# Side-chain changes in a nanobody directed at FlgB

The target was the bacterial flagellar basal body rod protein FlgB: MTLFDKTIDTLSKSLDLHLLRQSVISDNIANAETPGFKARKVEFESELQRAVEANESGAMGPDVLSVEPNIVQDPHSEMGQDLNTVDMDREMAAMTKNEVQYSANTQMINKKFFFLKYAIGEGRN

The starting binder was a nanobody (VHH) of 125 residues: QVQLVESGGGSVQAGGSLRLSCAASGNTLGLFTMGWFRQGPGKEREGVASIILRAGSTYYTDSVKGRFTISQDNAKNTIYLQMNSLKPEDTAMYFCAGLWRGPNGGRYRPSKYYWGRGTQVTVSS

Here is the predicted structure of the unmutated complex.
Amino acid sequence: MTLFDKTIDTLSKSLDLHLLRQSVISDNIANAETPGFKARKVEFESELQRAVEANESGAMGPDVLSVEPNIVQDPHSEMGQDLNTVDMDREMAAMTKNEVQYSANTQMINKKFFFLKYAIGEGRN
Amino acid sequence: QVQLVESGGGSVQAGGSLRLSCAASGNTLGLFTMGWFRQGPGKEREGVASIILRAGSTYYTDSVKGRFTISQDNAKNTIYLQMNSLKPEDTAMYFCAGLWRGPNGGRYRPSKYYWGRGTQVTVSS
């Protein structure tokens, strides 16, 4: 396995996890006025970091590509009178933060694409 | 195996437009990123534009921002490069490239880089 393969695996997995998080945040926002709706959040950073560290050291542990996100009800959400726990300000802030992280990830993937042409010649047709 | 076939090159006067196409065939489900490179006379091949197929995120080299647009048609396994406001400096052989990623092989996924044969773009003063 080359350094490129490990790096692109981590970036690809991070991309998938940020896309899932974006979807869950969008669902929360779409249901901000749905009676009884419970806001959810996606957690994955700790598991991804552990997998990256294990892969780099050769230790036993989860593979980066097998990391599973944890989707839970947001424990910091407060319930409104309609039993809805969506906090629109919190959701909008989370969406913005996730978009920044997603954008940085996609930029790194695209830049690595431009530099790989010298390292991987065997796939030419 | 993946084959990439470019089309749409030709000669055009400065200020004109051309649209390049790159059709992918073969084992295309593994294609992760695709893009365009170009090589002018006596120059090294340089990246022009790229797109992450799953995410739709695009990237452009500075010299073509605002003039070139990369896009995709997933139903046809094809990407395009719309080139507007062409300059003599854009004269080059344009190559389609694709980053293919294999199935998960444990702690990593193999990657392969595929190239098309190129299509000539000539911009006259």
């Amino acid at each position: 396995m080359t350094l490129f393969d490990k790096t692109i695996d981590t970036l690809s997995k991070s991309l998938d996890l940020h896309l899932l998080r974006q979807s869950v945040i969008s669902d929360n926002i779409a249901n901000a006025e749905t009676p009884g709706f419970k806001a959810r959040k996606v957690e994955f950073e700790s598991e991804l970091q552990r997998a990256v560290e294990a892969n780099e050291s050769g230790a036993m542990g989860p593979d980066v590509l097998s990391v599973e996100p944890n989707i839970v009800q947001d424990p910091h959400s407060e319930m409104g009178q309609d039993l809805n726990t969506v906090d629109m300000d919190r959701e909008m802030a989370a969406m913005t933060k996730n978009e920044v992280q997603y954008s940085a990830n996609t930029q790194m993937i695209n830049k690595k694409f431009f530099f790989l042409k010298y390292a991987i010649g065997e796939g030419r047709n | 195996q993946v084959q990439l076939v470019e089309s749409g090159g030709g000669s055009v006067q400065a200020g004109g437009s051309l649209r390049l196409s790159c059709a992918a065939s073969g084992n295309t489900l593994g294609l992760f990123t695709m893009g365009w490179f170009r090589q002018g006379p006596g120059k090294e091949r340089e990246g022009v534009a790229s797109i992450i197929l799953r995410a739709g995120s695009t990237y452009y080299t500075d010299s073509v921002k605002g003039r070139f647009t990369i896009s995709q048609d997933n139903a046809k396994n094809t990407i395009y490069l719309q080139m507007n406001s062409l300059k003599p400096e854009d004269t080059a052989m344009y190559f389609c490239a694709g980053l293919w990623r294999g199935p998960n092989g444990g702690r990593y996924r193999p990657s392969k880089y595929y190239w098309g044969r190129g299509t000539q773009v000539t911009v006259s003063s």

The modelled site spanned two helical stretches of FlgB. One presented Ile109, Asn110, Phe113 and Phe114 to the nanobody's binding loops (CDRs) and framework; the other carried the acidic Asp5, Asp9 and Asp16. All structures and binding effects came from computation rather than experiment.

Numbering is sequential along each chain and follows no antibody scheme. Each variant was compared with the template, the best design up to that point.

## S50L + G106R + Y108S

Ser50 in CDR2 hydrogen-bonded to FlgB Asn110 and lay against Phe113 and Phe114; the binder's Gly106 and Tyr108 had no regular partners. With these changes, predicted binding fell sharply. No reliable complex emerged, and the loss could not be assigned to one change.

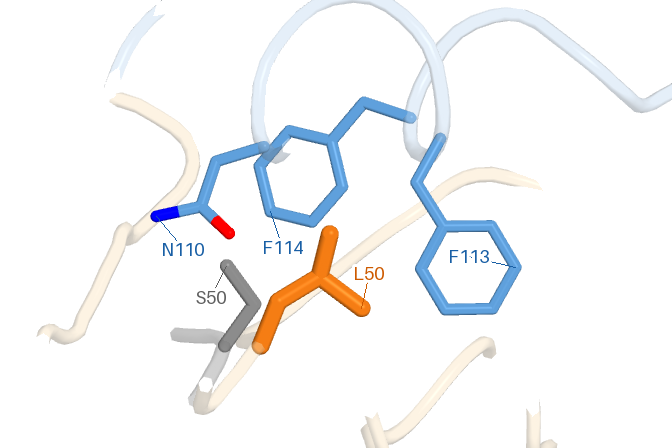
S50L, with the old side chain in gray, the new in orange, and FlgB Asn110, Phe113 and Phe114 in blue. Throughout, dashed lines are the polar contacts of just the one model drawn; the discussion ignores those that don't recur across predictions.

## S50M + Y108M

Methionine replaced both Ser50, the partner of FlgB Asn110, and the binder's unengaged Tyr108. This variant was predicted to bind less well than the template. Its placement was uncertain, but a lost hydrogen bond or crowding at position 50 may have contributed.

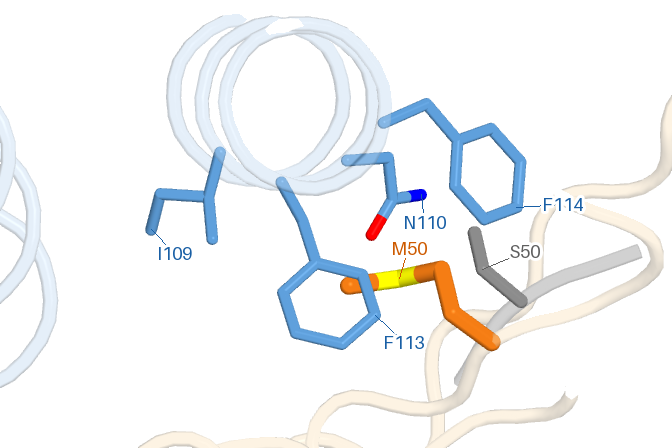
S50M beside FlgB Ile109, Asn110, Phe113 and Phe114.

## P103R

Pro103 in CDR3 had no lasting contact with FlgB. Against the template, P103R was computed to be about equivalent. Contacts shifted elsewhere, but the arginine found no partner either, which probably explained the result. The template was retained.

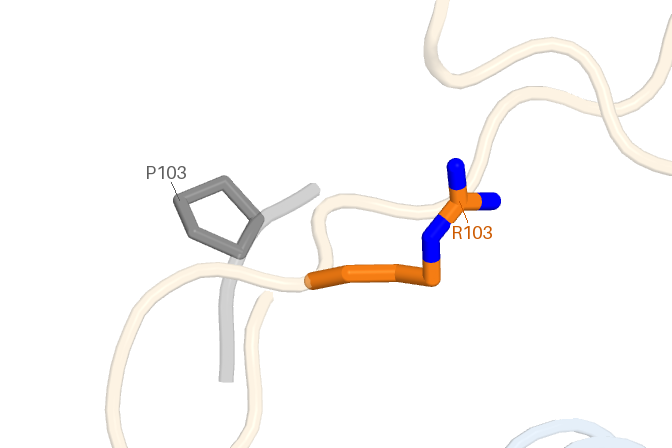
P103R, with the old binder laid onto the new pose and no FlgB residue near enough to draw.

## G35F

Gly35 in CDR1 only grazed FlgB Phe113. When it became phenylalanine, modelled binding dropped steeply. No dependable arrangement was found, suggesting that there was no room for a ring here.

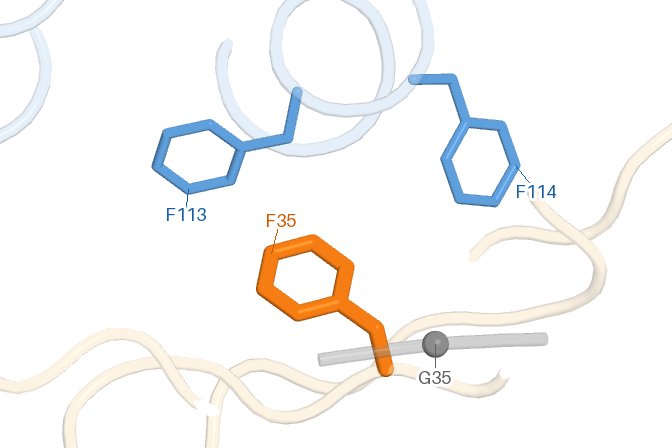
G35F beside FlgB Phe113 and Phe114.

## A97R + R101E + Y108N

In CDR3, Ala97 brushed FlgB Phe113, Arg101 touched FlgB Ile8 and paired with Asp9, and the binder's Tyr108 was unengaged. The binder bearing these changes was predicted to hold far less well than the template. Its position was unresolved. Charge reversal near an aspartate and bulk at position 97 were both plausible causes.

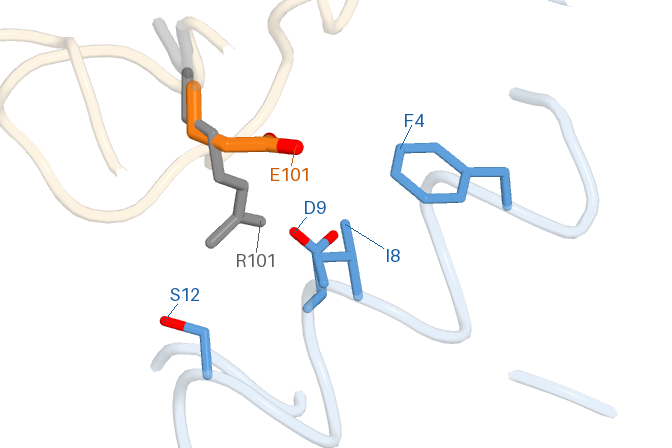
R101E laid onto the earlier pose, with FlgB Phe4, Ile8, Asp9 and Ser12.

## R107T

Arg107 in CDR3 formed a salt bridge with FlgB Asp63. Set beside the template, R107T had much the same predicted affinity. Threonine merely skimmed FlgB Leu65 and Glu68, so the bridge appeared dispensable. The change was not kept.

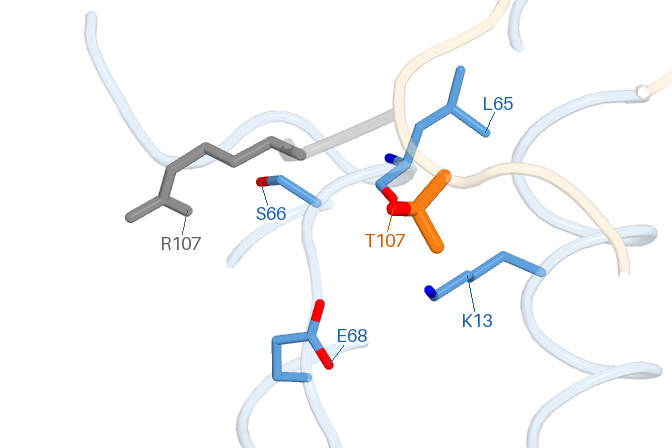
R107T, with the old binder laid onto the new pose near FlgB Lys13, Leu65, Ser66 and Glu68.

## R54Y

Arg54 in CDR2 formed a salt bridge with FlgB Asp16. With tyrosine there, computed binding stayed about level, and the template stood. Tyr54 hydrogen-bonded to the same aspartate and rested on FlgB Leu15 and Leu19, while the binder's Arg107 lost its bridge. The gains and losses may have cancelled.

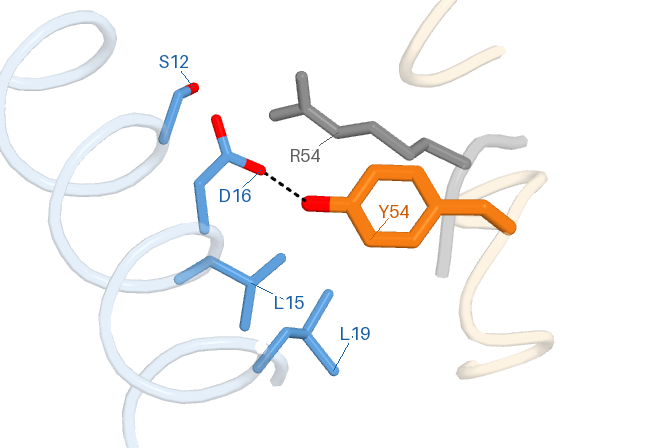
R54Y among FlgB Ser12, Leu15, Asp16 and Leu19.

## G98D + Y113P

In CDR3, Gly98 lightly touched FlgB Phe113, and Tyr113 leaned on FlgB Leu116. The variant was expected to bind less well than the template. It yielded no trustworthy complex; a carboxylate beside an aromatic ring or a proline-constrained backbone could have been responsible.

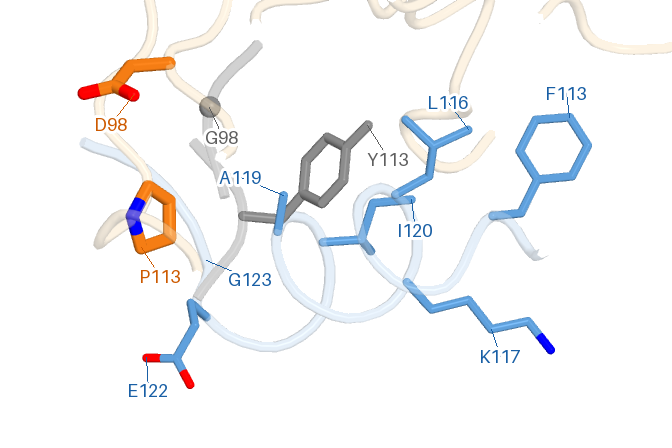
G98D + Y113P near FlgB Phe113, Leu116, Lys117 and Gly123.

## G35R + Y108F + Y113D

The binder's Gly35 bordered FlgB Phe113, its Tyr113 met FlgB Leu116, and its Tyr108 lacked a partner. Relative to the template, predicted binding was far weaker. The model did not settle, possibly because charged groups had entered a largely nonpolar region.

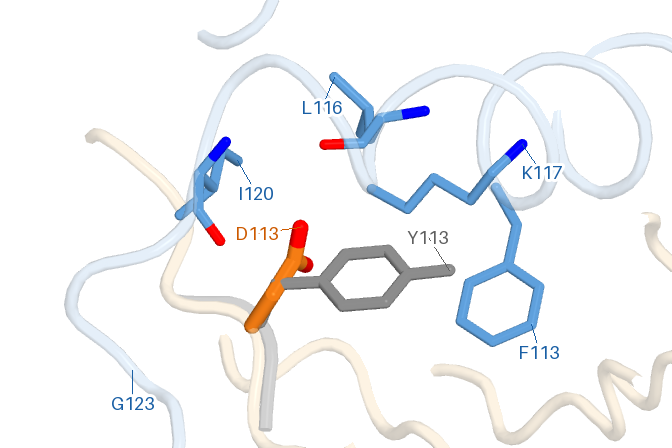
Y113D laid onto the earlier pose, with FlgB Phe113, Leu116, Lys117 and Ile120.

## S50I

Ser50, hydrogen-bonded to FlgB Asn110, was changed alone. Predicted binding fell a long way, leaving no credible complex. Isoleucine is branched and lacks a hydroxyl. Together with the leucine and methionine variants, it suggested that this position needed a small, polar residue.

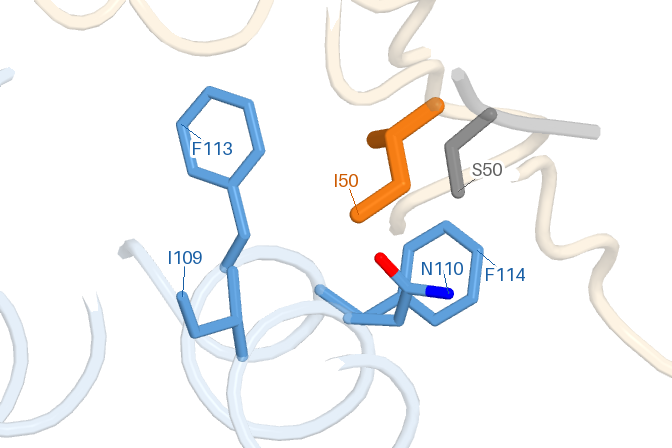
S50I beside FlgB Ile109, Asn110, Phe113 and Phe114.

## I52T + P103R + G106Y

Ile52 in CDR2 lay against FlgB Thr106, Ile109 and Asn110; the binder's Pro103 and Gly106 had no regular contacts. The variant was predicted to bind better and became the template.

Thr52 retained only FlgB Thr106, but Arg103 formed a salt bridge with FlgB Asp16. Tyr106 made a backbone hydrogen bond to FlgB Lys13 and covered Asp16, Leu17, Leu20 and Pro69. Since P103R alone had been neutral, the tyrosine may have anchored CDR3 where the arginine could find a partner, although this variant did not separate the contributions.

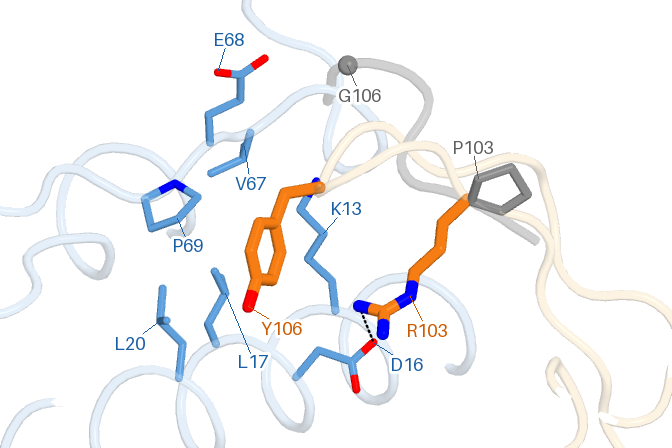
P103R + G106Y, with the old binder laid onto the new pose near FlgB Lys13, Asp16, Leu17, Leu20 and Pro69.

## G35L + Y108I

Gly35 still grazed FlgB Phe113. The binder's Tyr108 now lay against FlgB Lys13, Asp16 and Leu65, hydrogen-bonding to Asp16 and pairing backbones with Leu65. Against the new template, computed binding was much weaker, with no well-defined complex. Every larger residue tried at position 35 had accompanied a steep loss, pointing to crowding, though removing the tyrosine may also have mattered.

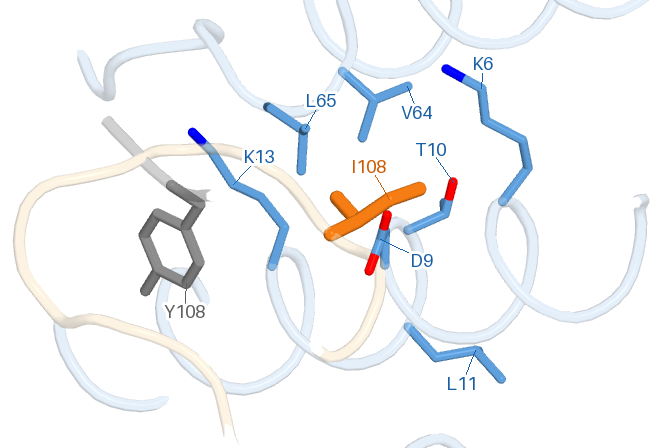
Y108I laid onto the earlier pose, with FlgB Asp9, Lys13, Val64 and Leu65.

## K112S

Lys112 in CDR3 made no persistent contact with FlgB. When serine replaced it, predicted binding rose, and the change was carried forward. Serine had no partner either, but the binder's Phe32, Phe37 and Tyr113 gained contacts with FlgB Ile8, Lys117 and Ala119, respectively. The effect seemed indirect, and the contacts did not reveal its mechanism.

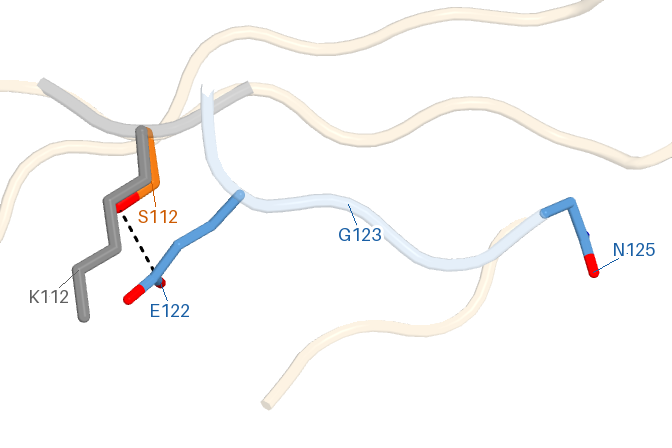
K112S with FlgB Glu122, Gly123 and Asn125.

## S57H + S111R

Ser57 in CDR2 hydrogen-bonded to FlgB Thr106 and Asn110, and Ser111 in CDR3 to FlgB Asp9. The binder carrying both changes was modelled as binding less well than the template.

His57 hydrogen-bonded to FlgB Ser103 and kept the backbone bond to Asn110, while the new Arg111 formed a salt bridge with FlgB Asp9. These gains apparently did not repay the lost hydroxyl bonds and rearranged CDR1 packing.

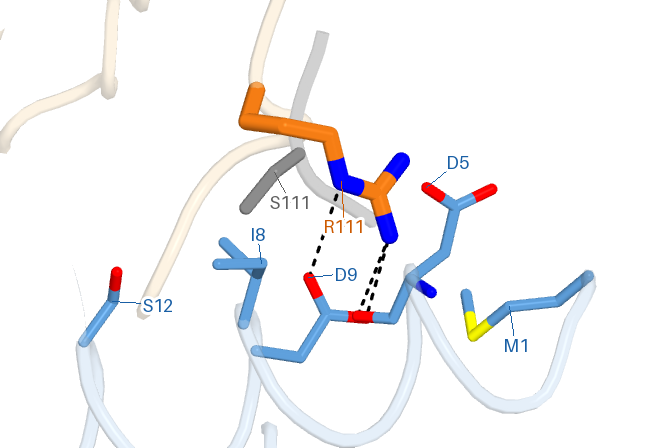
S111R near FlgB Met1, Asp5, Ile8, Asp9 and Ser12.

## T33L + L99V

Thr33 in CDR1 touched FlgB Ile109 and Phe113; Leu99 in CDR3 touched FlgB Ile8 and Phe113. Compared with the template, predicted binding was stronger, and both changes were kept.

Leu33 spanned FlgB Ile109, Asn110 and Phe113, while Val99 retained only FlgB Phe113. A larger nonpolar residue paired with a smaller one may have fitted that ring better, despite some packing lost elsewhere. Neither change was tested alone.

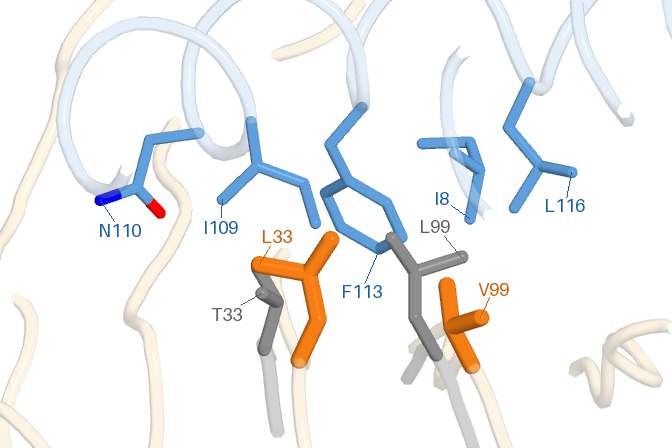
T33L + L99V with FlgB Ile8, Ile109, Asn110, Phe113 and Leu116.

## Y106G

The binder's Tyr106 covered FlgB Asp16, Leu17, Leu20 and Pro69. On its return to glycine, computed binding declined. Those contacts vanished, along with the bridge from Arg103 to FlgB Asp16 and the backbone bond from Tyr108 to FlgB Leu65. This isolated the tyrosine's contribution and supported its proposed role as a loop anchor.

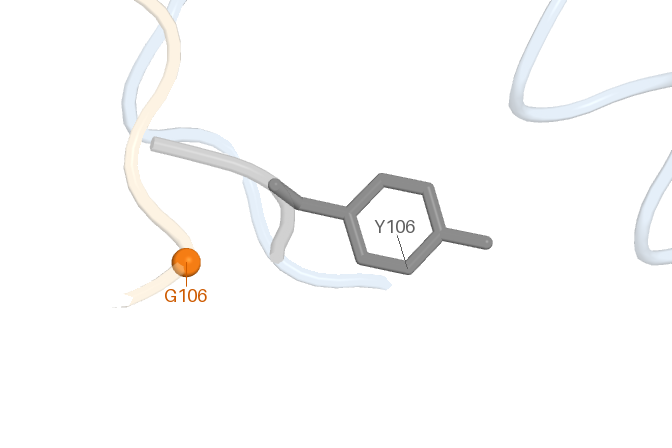
Y106G, with the old binder laid onto the new pose and no FlgB residue within drawing range.

## F32Q + L33D + R101N

In CDR1, Phe32 met FlgB Ser12 and Ile109, and Leu33 met FlgB Ile109, Asn110 and Phe113. The binder's Arg101 now bonded to FlgB Ser12 and Asp16. The variant was predicted to bind far less well than the template and could not be placed reliably. Polar groups in nonpolar packing and a lost salt bridge were likely contributors.

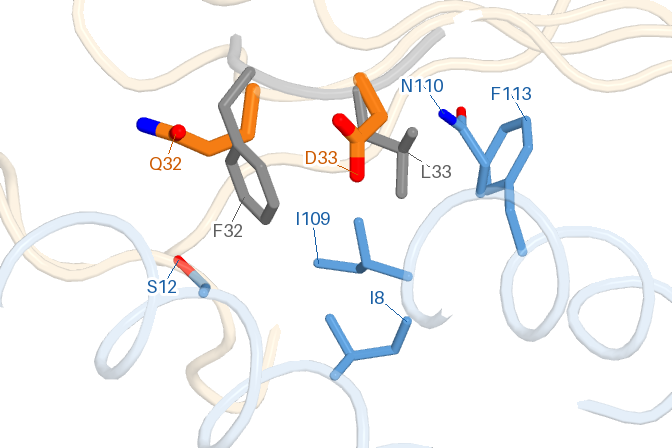
F32Q + L33D laid onto the earlier pose, with FlgB Ile8, Ser12, Ile109, Asn110 and Phe113.

## I51P

Ile51 in CDR2 hydrogen-bonded through its backbone to FlgB Asn110. Against the template, I51P was a far weaker predicted binder, with no convincing complex. Proline lacks an amide hydrogen and restricts the backbone, so it probably disturbed the geometry around this bond.

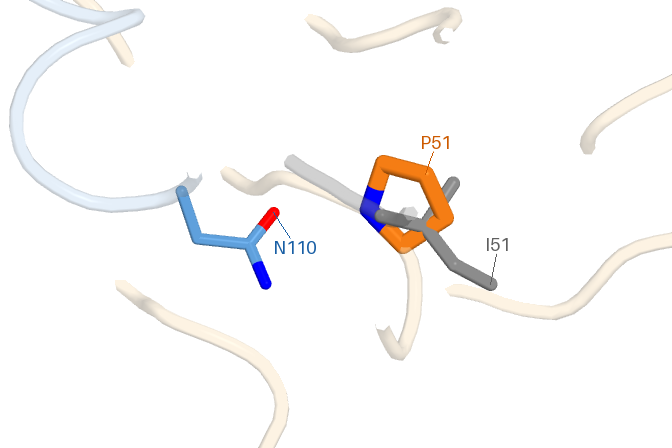
I51P laid onto the earlier pose, with FlgB Asn110.

## The final design

The best design combined T33L + I52T + L99V + P103R + G106Y + K112S. Its interface was modelled with confidence, and it was predicted to bind far better than the starting nanobody.

Its sequence was: QVQLVESGGGSVQAGGSLRLSCAASGNTLGLFLMGWFRQGPGKEREGVASITLRAGSTYYTDSVKGRFTISQDNAKNTIYLQMNSLKPEDTAMYFCAGVWRGRNGYRYRPSSYYWGRGTQVTVSS

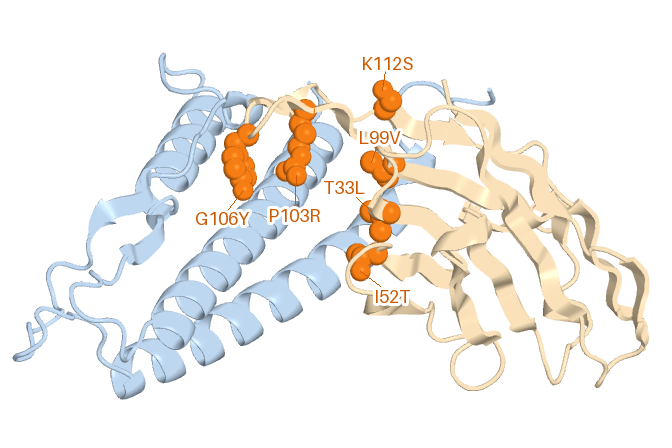
The final complex, with FlgB in pale blue, the binder in pale orange, and side chains that differ from the start as orange spheres.

## What FlgB asked of a binder

Around FlgB Ile109, Phe113 and Phe114, the predictions favored nonpolar and aromatic side chains, supplied by the binder's Phe32, Leu33, Phe37, Tyr59 and Val99. FlgB Asn110 called for compact hydrogen-bonding partners: the binder's Ser50, Ser57 and Ile51 backbone.

Along the acidic helix, the favored design placed Arg101 and Arg103 at FlgB Asp16, Ser111 at FlgB Asp9, and Tyr113 at FlgB Asp5. It also set the ring of Tyr106 over FlgB Leu17 and Leu20, and that of Tyr108 against FlgB Leu65.

The predictions disfavored bulk at binder positions 35 and 50, proline at 51, and loss of the ring at 106. Less certainly, because those changes came in combinations, they also disfavored new charges beside FlgB Phe113.